Target, a DUF192 domain-containing protein from Cyanophyceae: MPHALHRHRLAAALLGLGLTGGAVALADPPPSRQPPPQWLPLEARWCPEPGRCIALEVADEPHEQAKGLQLRPALPPLRGMWFPFPRPTVARFWMHRTPEPLDMLFVAGGRVVAIETAAQPCPHLPCPSYGPAQRVEGVLELAAGQGAAQGIAVGTPVVIEPLQISPPQGAHP

Starting design, a 64-residue minibinder: GQLLYLEKITDTKKDAKKYAKEKLEDDPDLLYFVIERNDGKYYVYSNPDADEETKKILLEQLER

Computed backbone of the complex, before any changes:
């Protein structure tokens, strides 16, 4: 078997250069590097009605607040995410790549001061943003419709309490 | 949803768009975009949800 075929025609591996270069350029880039959805432990609760409590994930660090519920499936009933601020702030939220609609409850002075009911998913920019012009101490996000289901309105008192229970083990996303 | 970070407030849309475009071109990790509020000012916000397609869309919108 002639080894010369390997050397000379493999040096003419120029065959692949143009095609490989073009094909490689068309096949790049790798899949998007979107961060995965965030899952935080249930650390708090709010009971707007005695005996009917909402268990809360707490997003209290900047990177947790920036991720929120992005890419998350629907929250179950009586589940939410609490976004506390160390100082009252004018908070803006959006729904970019949040796949399920949410109720947003803006909290100041221990009370709900504004509600965005059923903020809709926004898979592609431009996206609307939500939030009142006043400073708030935090924001609660619930599955859309849970505000009404729990009788929550502007003026509803908000008392966020620690949960004594560890996060569920092997549980439920 | 997600919290948006306020980066800059300007008196004109032109200044806000300029700031956001420069930041989008310079920052690989953050999105930047402009919101007009009821006070007649322009607010530039950021969020760490960057990818190349989303940044291209925002740059195109800022060129208008």
């Amino acid at each position: 078997m002639p080894h010369a075929l390997h050397r000379h025609r493999l040096a003419a591996a120029l065959l692949g250069l143009g095609l490989t270069g073009g094909a490689v350029a068309l096949a790049d880039p790798p899949p998007s590097r979107q961060p995965p959805p965030q899952w935080l432990p249930l650390e708090a609760r709010w009971c707007p009605e005695p005996g009917r409590c909402i268990a809360l994930e707490v997003a209290d660090e900047p990177h947790e607040q920036a991720k929120g519920l992005q890419l998350r499936p629907a929250l179950p009933p009586l589940r939410g995410m609490w976004f506390p601020f160390p100082r009252p702030t004018v908070a803006r939220f959006w729904m970019h790549r949040t796949p399920e609609p949410l109720d947003m409850l803006f909290v100041a002075g221990g009370r709900v001061v504004a509600i965005e009911t059923a903020a809709q998913p926004c898979p592609h920019l431009p996206c609307p943003s939500y939030g009142p012009a006043q400073r708030v101490e935090g924001v609660l996000e619930l599955a859309a419709g849970q505000g009404a289901a729990q009788g929550i309105a502007v003026g509803t008192p908000v008392v966020i309490e620690p949960l004594q229970i560890s996060p569920p083990q092997g549980a439920h996303p | 949803g997600q919290l948006l970070y306020l980066e800059k407030i300007t008196d004109t849309k032109k200044d806000a768009k300029k700031y956001a475009k420069e930041k989008l071109e310079d920052d690989p990790d953050l999105l930047y975009f402009v919101i007009e509020r009821n006070d007649g000012k322009y607010y530039v916000y950021s969020n760490p949800d960057a990818d190349e397609e989303t940044k291209k869309i925002l740059l195109e919108q800022l060129e208008r």

The site centred on the target's Val90–His96 loop and a helix bearing Pro62, Gln65 and Ala66. The binder's first four residues lay along it, making backbone hydrogen bonds, while its second and third strands contacted target Arg92 and Trp94. All structures and effects on binding described here were computed, not measured.

## Candidate 1: Tyr5Phe

Tyr5Phe was predicted to improve binding. On the binder's first strand, tyrosine had only grazed target Pro62, whereas phenylalanine packed against both Pro62 and Ala66. A wholly nonpolar ring plausibly suited these small nonpolar side chains. This candidate became the parent sequence.

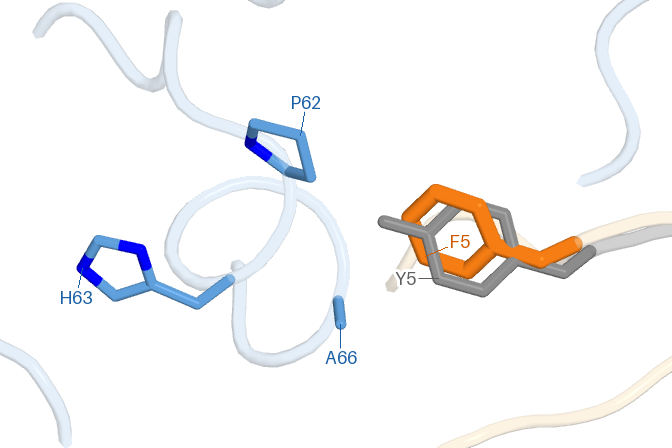
Tyr5Phe beside target Pro62, His63 and Ala66, with the old side chain gray, the new one orange and target residues blue. Dashes in these pictures mark polar contacts in a single prediction; the text counts only contacts that most of the models share.

## Candidate 2: Glu7Gln and Leu30Tyr

With Glu7Gln and Leu30Tyr, the predicted affinity rose. Neither position, on the first strand and in a loop respectively, held a steady target contact before or after, although the pose shifted. The contacts did not explain the gain, and neither substitution could be credited alone. Both were carried forward.

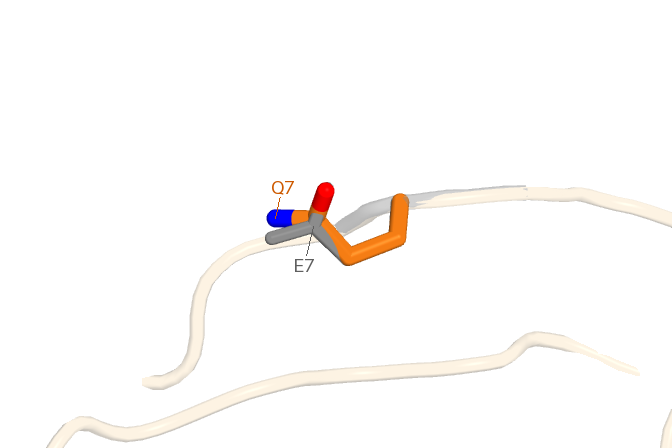
Glu7Gln, with the old binder laid onto the new pose and no target residue close enough to draw.

## Candidate 3: Phe5Met

The Phe5Met variant was modelled as associating less readily than the parent sequence. Methionine only brushed target Pro62 and lost Ala66, suggesting that a flexible chain covered this patch less well than a ring. The pose also moved, and binder Asp49 lost its polar links to target Gln70, His96 and Arg97.

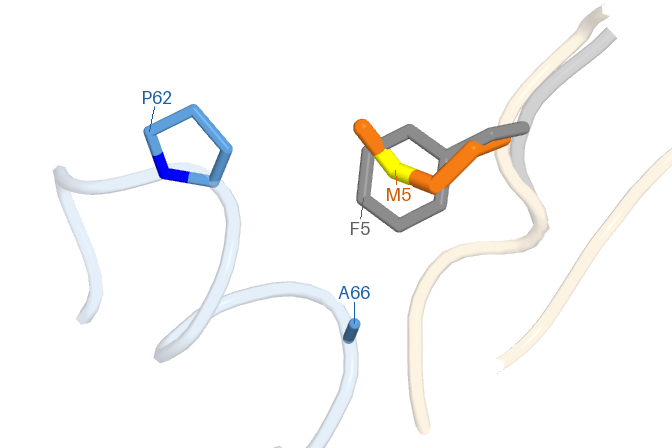
Phe5Met with target Pro62 and Ala66.

## Candidate 4: Gly1Val

With Gly1Val, the binder was expected to bind far less tightly. Valine packed into a largely hydrophobic pocket including target Phe83, Phe93, Met95 and Leu102, but glycine's backbone hydrogen bond to target Glu141 disappeared and the pose shifted. The added bulk probably displaced the binder's amino terminus from this acidic partner.

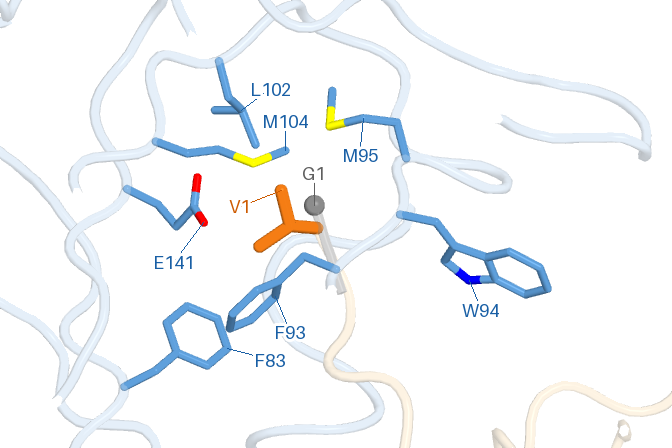
Gly1Val among target Phe83, Phe93, Met95, Leu102 and Glu141.

## Candidate 5: Gln2Leu

The Gln2Leu variant was a weaker predicted binder than the parent sequence. Leucine preserved the packing against target Ala66, Lys67, Gln70 and Trp94, but could not reproduce glutamine's hydrogen bonds to Thr98 and the His96 backbone. The position appeared to need a polar tip as well as bulk.

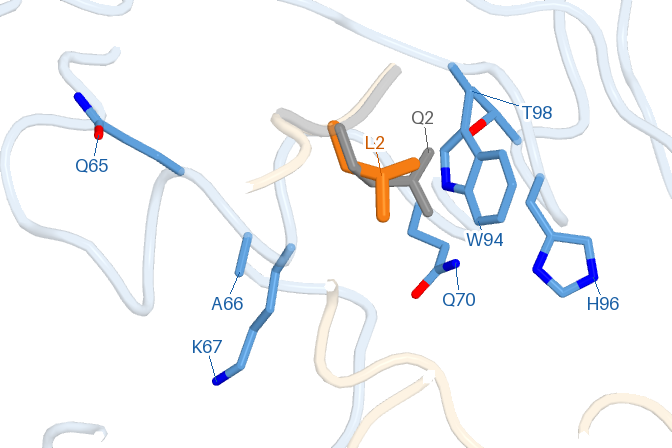
Gln2Leu with target Ala66, Lys67, Gln70, Trp94, His96 and Thr98.

## Candidate 6: Arg37Leu

Arg37Leu made for a better binder in the prediction. On the second strand, arginine had lain against target Arg92, pairing two positive charges; leucine instead packed on target Ala133. Binder Tyr43 and Tyr45 also gained contacts with target Val90, though a few contacts elsewhere lapsed. Relief of repulsion was a likely cause, and the substitution joined the parent sequence.

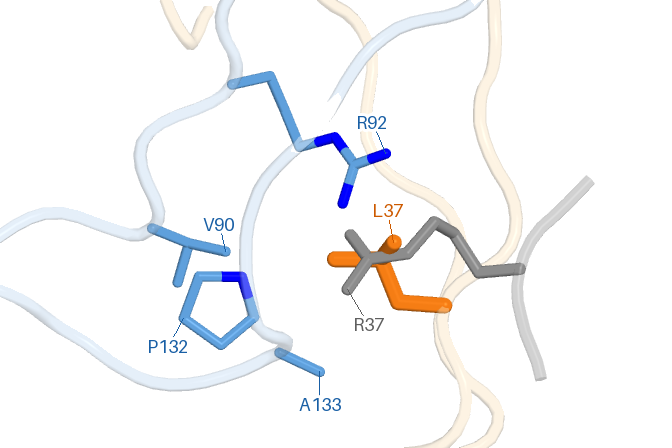
Arg37Leu near target Val90, Arg92 and Ala133.

## Candidate 7: Asn38Pro

Asn38Pro worsened predicted binding. This loop asparagine had scarcely reached target Ala133, and proline made no steady contact. Binder Leu37 and Tyr43 lost their packing on target Ala133 and Val90, perhaps because proline constrained the neighbouring backbone.

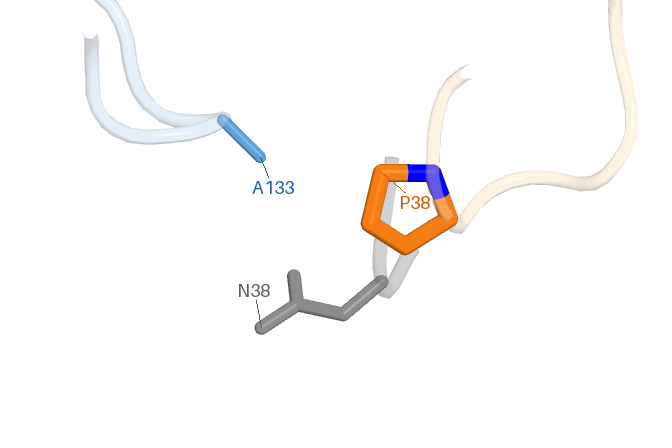
Asn38Pro near target Ala133.

## Candidate 8: Lys13Glu

With Lys13Glu, the computed affinity stayed about where it was. Neither residue engaged the target from the binder's first helix, consistent with a charge reversal away from the interface. The parent sequence was retained.

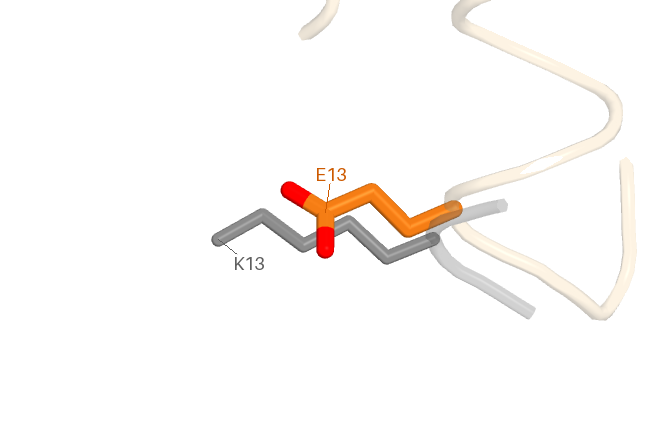
Lys13Glu, with no target residue near enough to show.

## Candidate 9: Lys8Tyr

The Lys8Tyr variant was predicted to associate less readily than the parent sequence. This first-strand position had no stable target contact with either side chain, so the contacts left the decline unexplained.

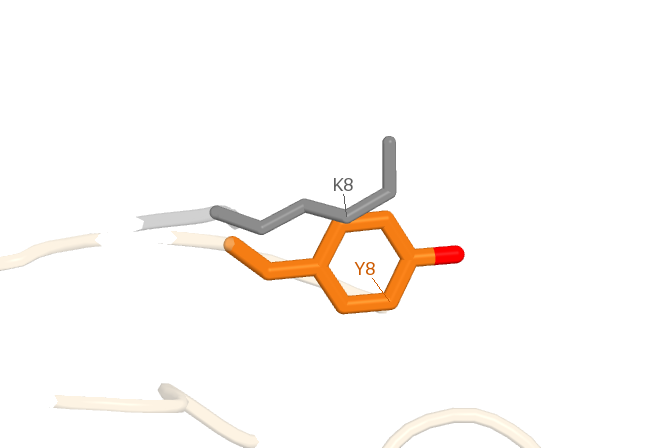
Lys8Tyr, with no target residue within drawing range.

## Candidate 10: Gly1Leu and Tyr19Asp

With Gly1Leu and Tyr19Asp, the binder was expected to bind much less tightly. Leucine entered the same pocket as valine had, again at the expense of the hydrogen bond to target Glu141, and binder Gln2 rearranged its contacts. Helical position 19 touched the target in neither form. The resemblance to Gly1Val implicated position 1, although Tyr19Asp might also have contributed.

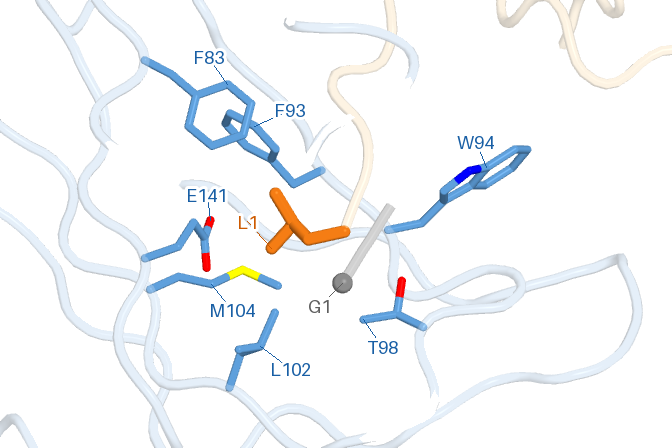
Gly1Leu among target Phe83, Phe93, Leu102, Met104 and Glu141.

## Candidate 11: Leu6Phe

The Leu6Phe variant was computed to be a weaker binder than the parent sequence. Leucine, on the first strand, had lightly touched target Thr89 and Val90; the larger ring found no steady contact. Binder Asp49 also exchanged packing on target His96 for a salt bridge with Arg97. These small changes offered no clear explanation.

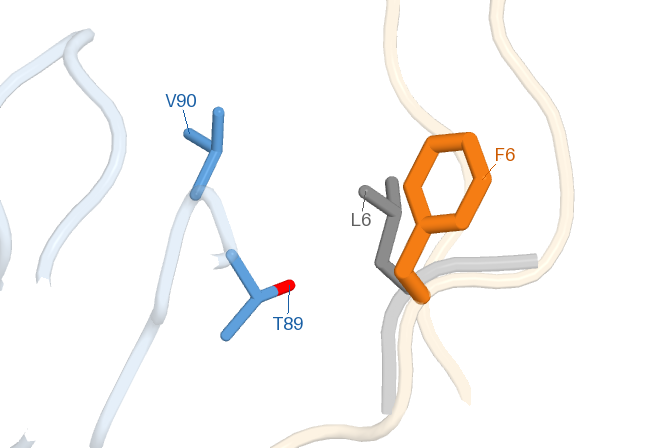
Leu6Phe near target Thr89 and Val90.

## Candidate 12: Leu3Ala

Leu3Ala left the binder essentially unchanged in predicted strength. Alanine gave up packing on target Phe85 and Ala91 but kept contact with Phe93 and Gln65, including the backbone hydrogen bond to the latter. The main chain seemed to matter more here than side-chain size. Leucine stayed in the parent sequence.

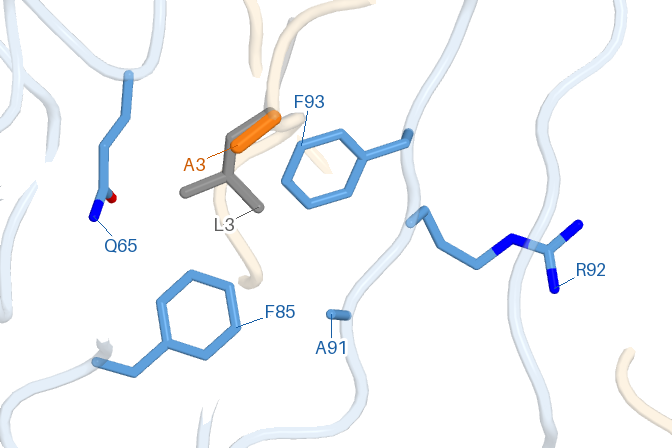
Leu3Ala with target Gln65, Phe85, Ala91 and Phe93.

## Candidate 13: Asp49Leu

Asp49Leu sharply worsened predicted binding. From the loop after the third strand, aspartate had hydrogen-bonded to target Gln70 and His96. Leucine, unable to accept such bonds, made no steady contact, and the binder also lost its hold on target Val90 and Ala133. The carboxylate probably helped anchor the whole arrangement.

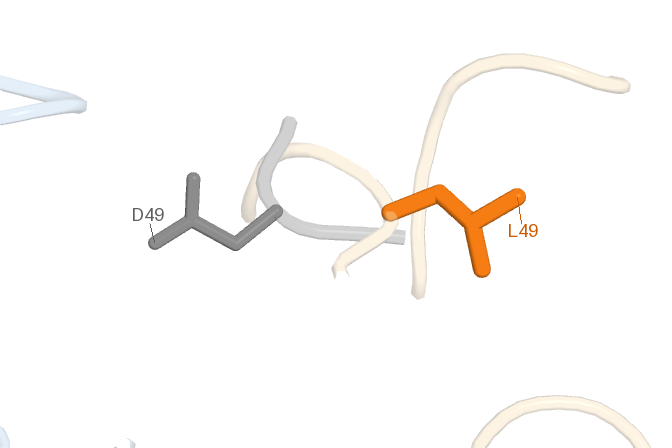
Asp49Leu, with the old binder superposed on the new pose and no target residue close enough to draw.

## Candidate 14: Phe5Tyr and Asn47Glu

With Phe5Tyr and Asn47Glu, the modelled affinity fell steeply. Tyrosine hydrogen-bonded to the backbone of target Pro62 but lost packing on Gln65. On the third strand, asparagine had simply packed on target Trp94; glutamate added hydrogen bonds to Trp94 and His96 and a salt bridge with Arg97. However, the pose shifted and contacts with target Val90 and Ala133 vanished, possibly outweighing the new bonds. Tyrosine had already fared worse at position 5, so the role of Asn47Glu remained uncertain.

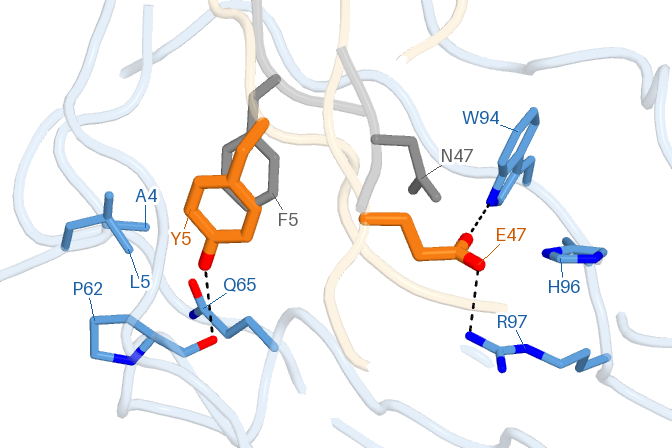
Phe5Tyr and Asn47Glu with target Pro62, Gln65, Trp94, His96 and Arg97.

## Candidate 15: Gln7Glu

The Gln7Glu variant was expected to associate about as readily as the parent sequence, and was not adopted. Only a glancing contact with target Thr20 was lost. This neutral reversion suggested that Leu30Tyr had supplied the gain in candidate 2.

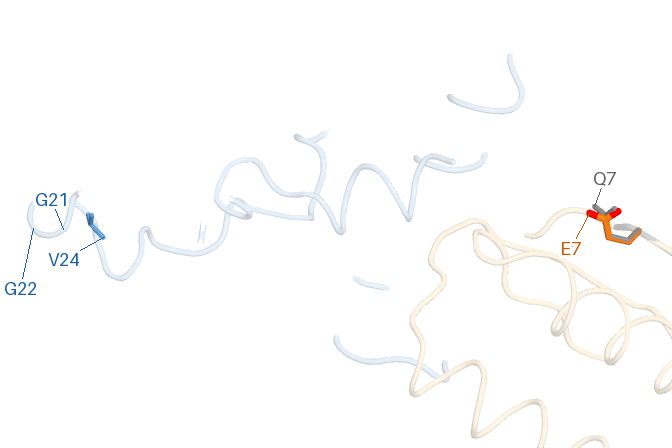
Gln7Glu near target Gly21, Gly22 and Val24.

## Candidate 16: Tyr45Arg

With Tyr45Arg, the binder was predicted to bind far less tightly. Arginine kept this third-strand position's hydrogen bond to the backbone of target Val90 and its packing on target Arg92, while binder Tyr43 lost contact with Val90. A positive charge beside Arg92 was the likely penalty, echoing position 37.

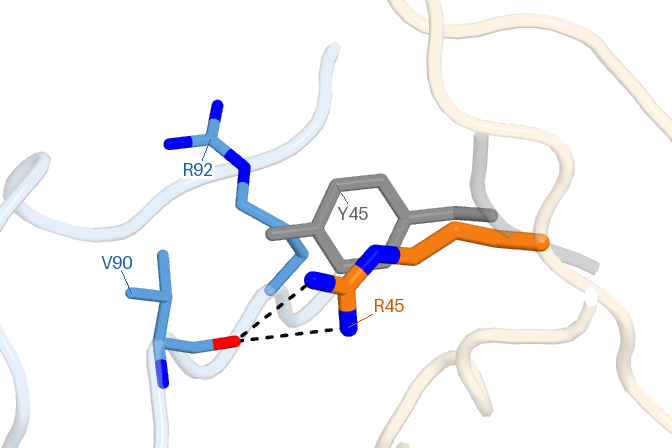
Tyr45Arg with target Val90 and Arg92.

## Candidate 17: Tyr30Phe and Asn38Leu

The variant carrying Tyr30Phe and Asn38Leu was a much weaker predicted binder than the parent sequence. Both loop positions lost only faint contacts, Tyr30 with target Asp28 and Pro29, and Asn38 with target Ala133. These hardly accounted for so large a decline, and the two effects could not be separated.

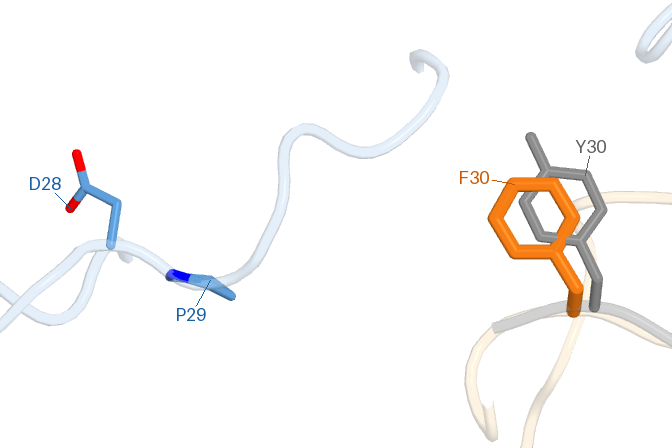
Tyr30Phe near target Asp28 and Pro29.

## What the predictions favored

The best design was candidate 6, combining Tyr5Phe, Glu7Gln, Leu30Tyr and Arg37Leu. Its interface was modelled with confidence, and its predicted binding far surpassed that of the starting design.

Its sequence: GQLLFLQKITDTKKDAKKYAKEKLEDDPDYLYFVIELNDGKYYVYSNPDADEETKKILLEQLER

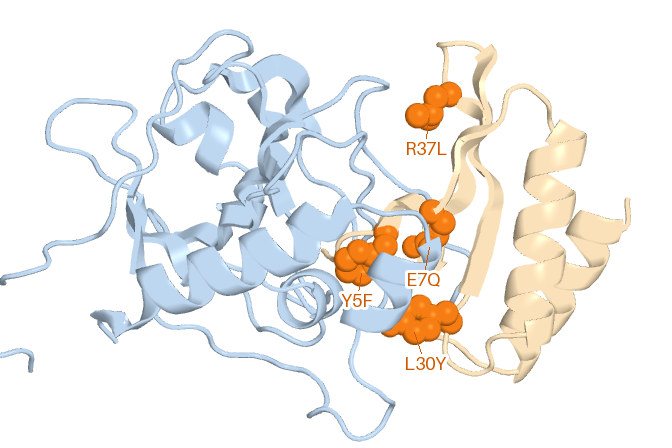
The final complex, with the target pale blue, the binder pale orange and side chains differing from the start as orange spheres.

The predictions favored a binder whose first four residues hydrogen-bonded to the target's backbone, with glycine at position 1 reaching target Glu141 and glutamine at position 2 supplying a polar tip. Position 3 tolerated a smaller side chain, while position 5 did best with phenylalanine against target Pro62 and Ala66. Near target Arg92, uncharged residues were preferred, leucine at 37 and tyrosine at 45, and position 49 favored aspartate for bonding to target Gln70 and His96. For less evident reasons, Leu6, Lys8, Tyr30 and Asn38 also appeared worth keeping.

The changes to avoid were hydrophobic bulk at position 1, positive charge beside target Arg92, and nonpolar replacements for the binder's Gln2 or Asp49.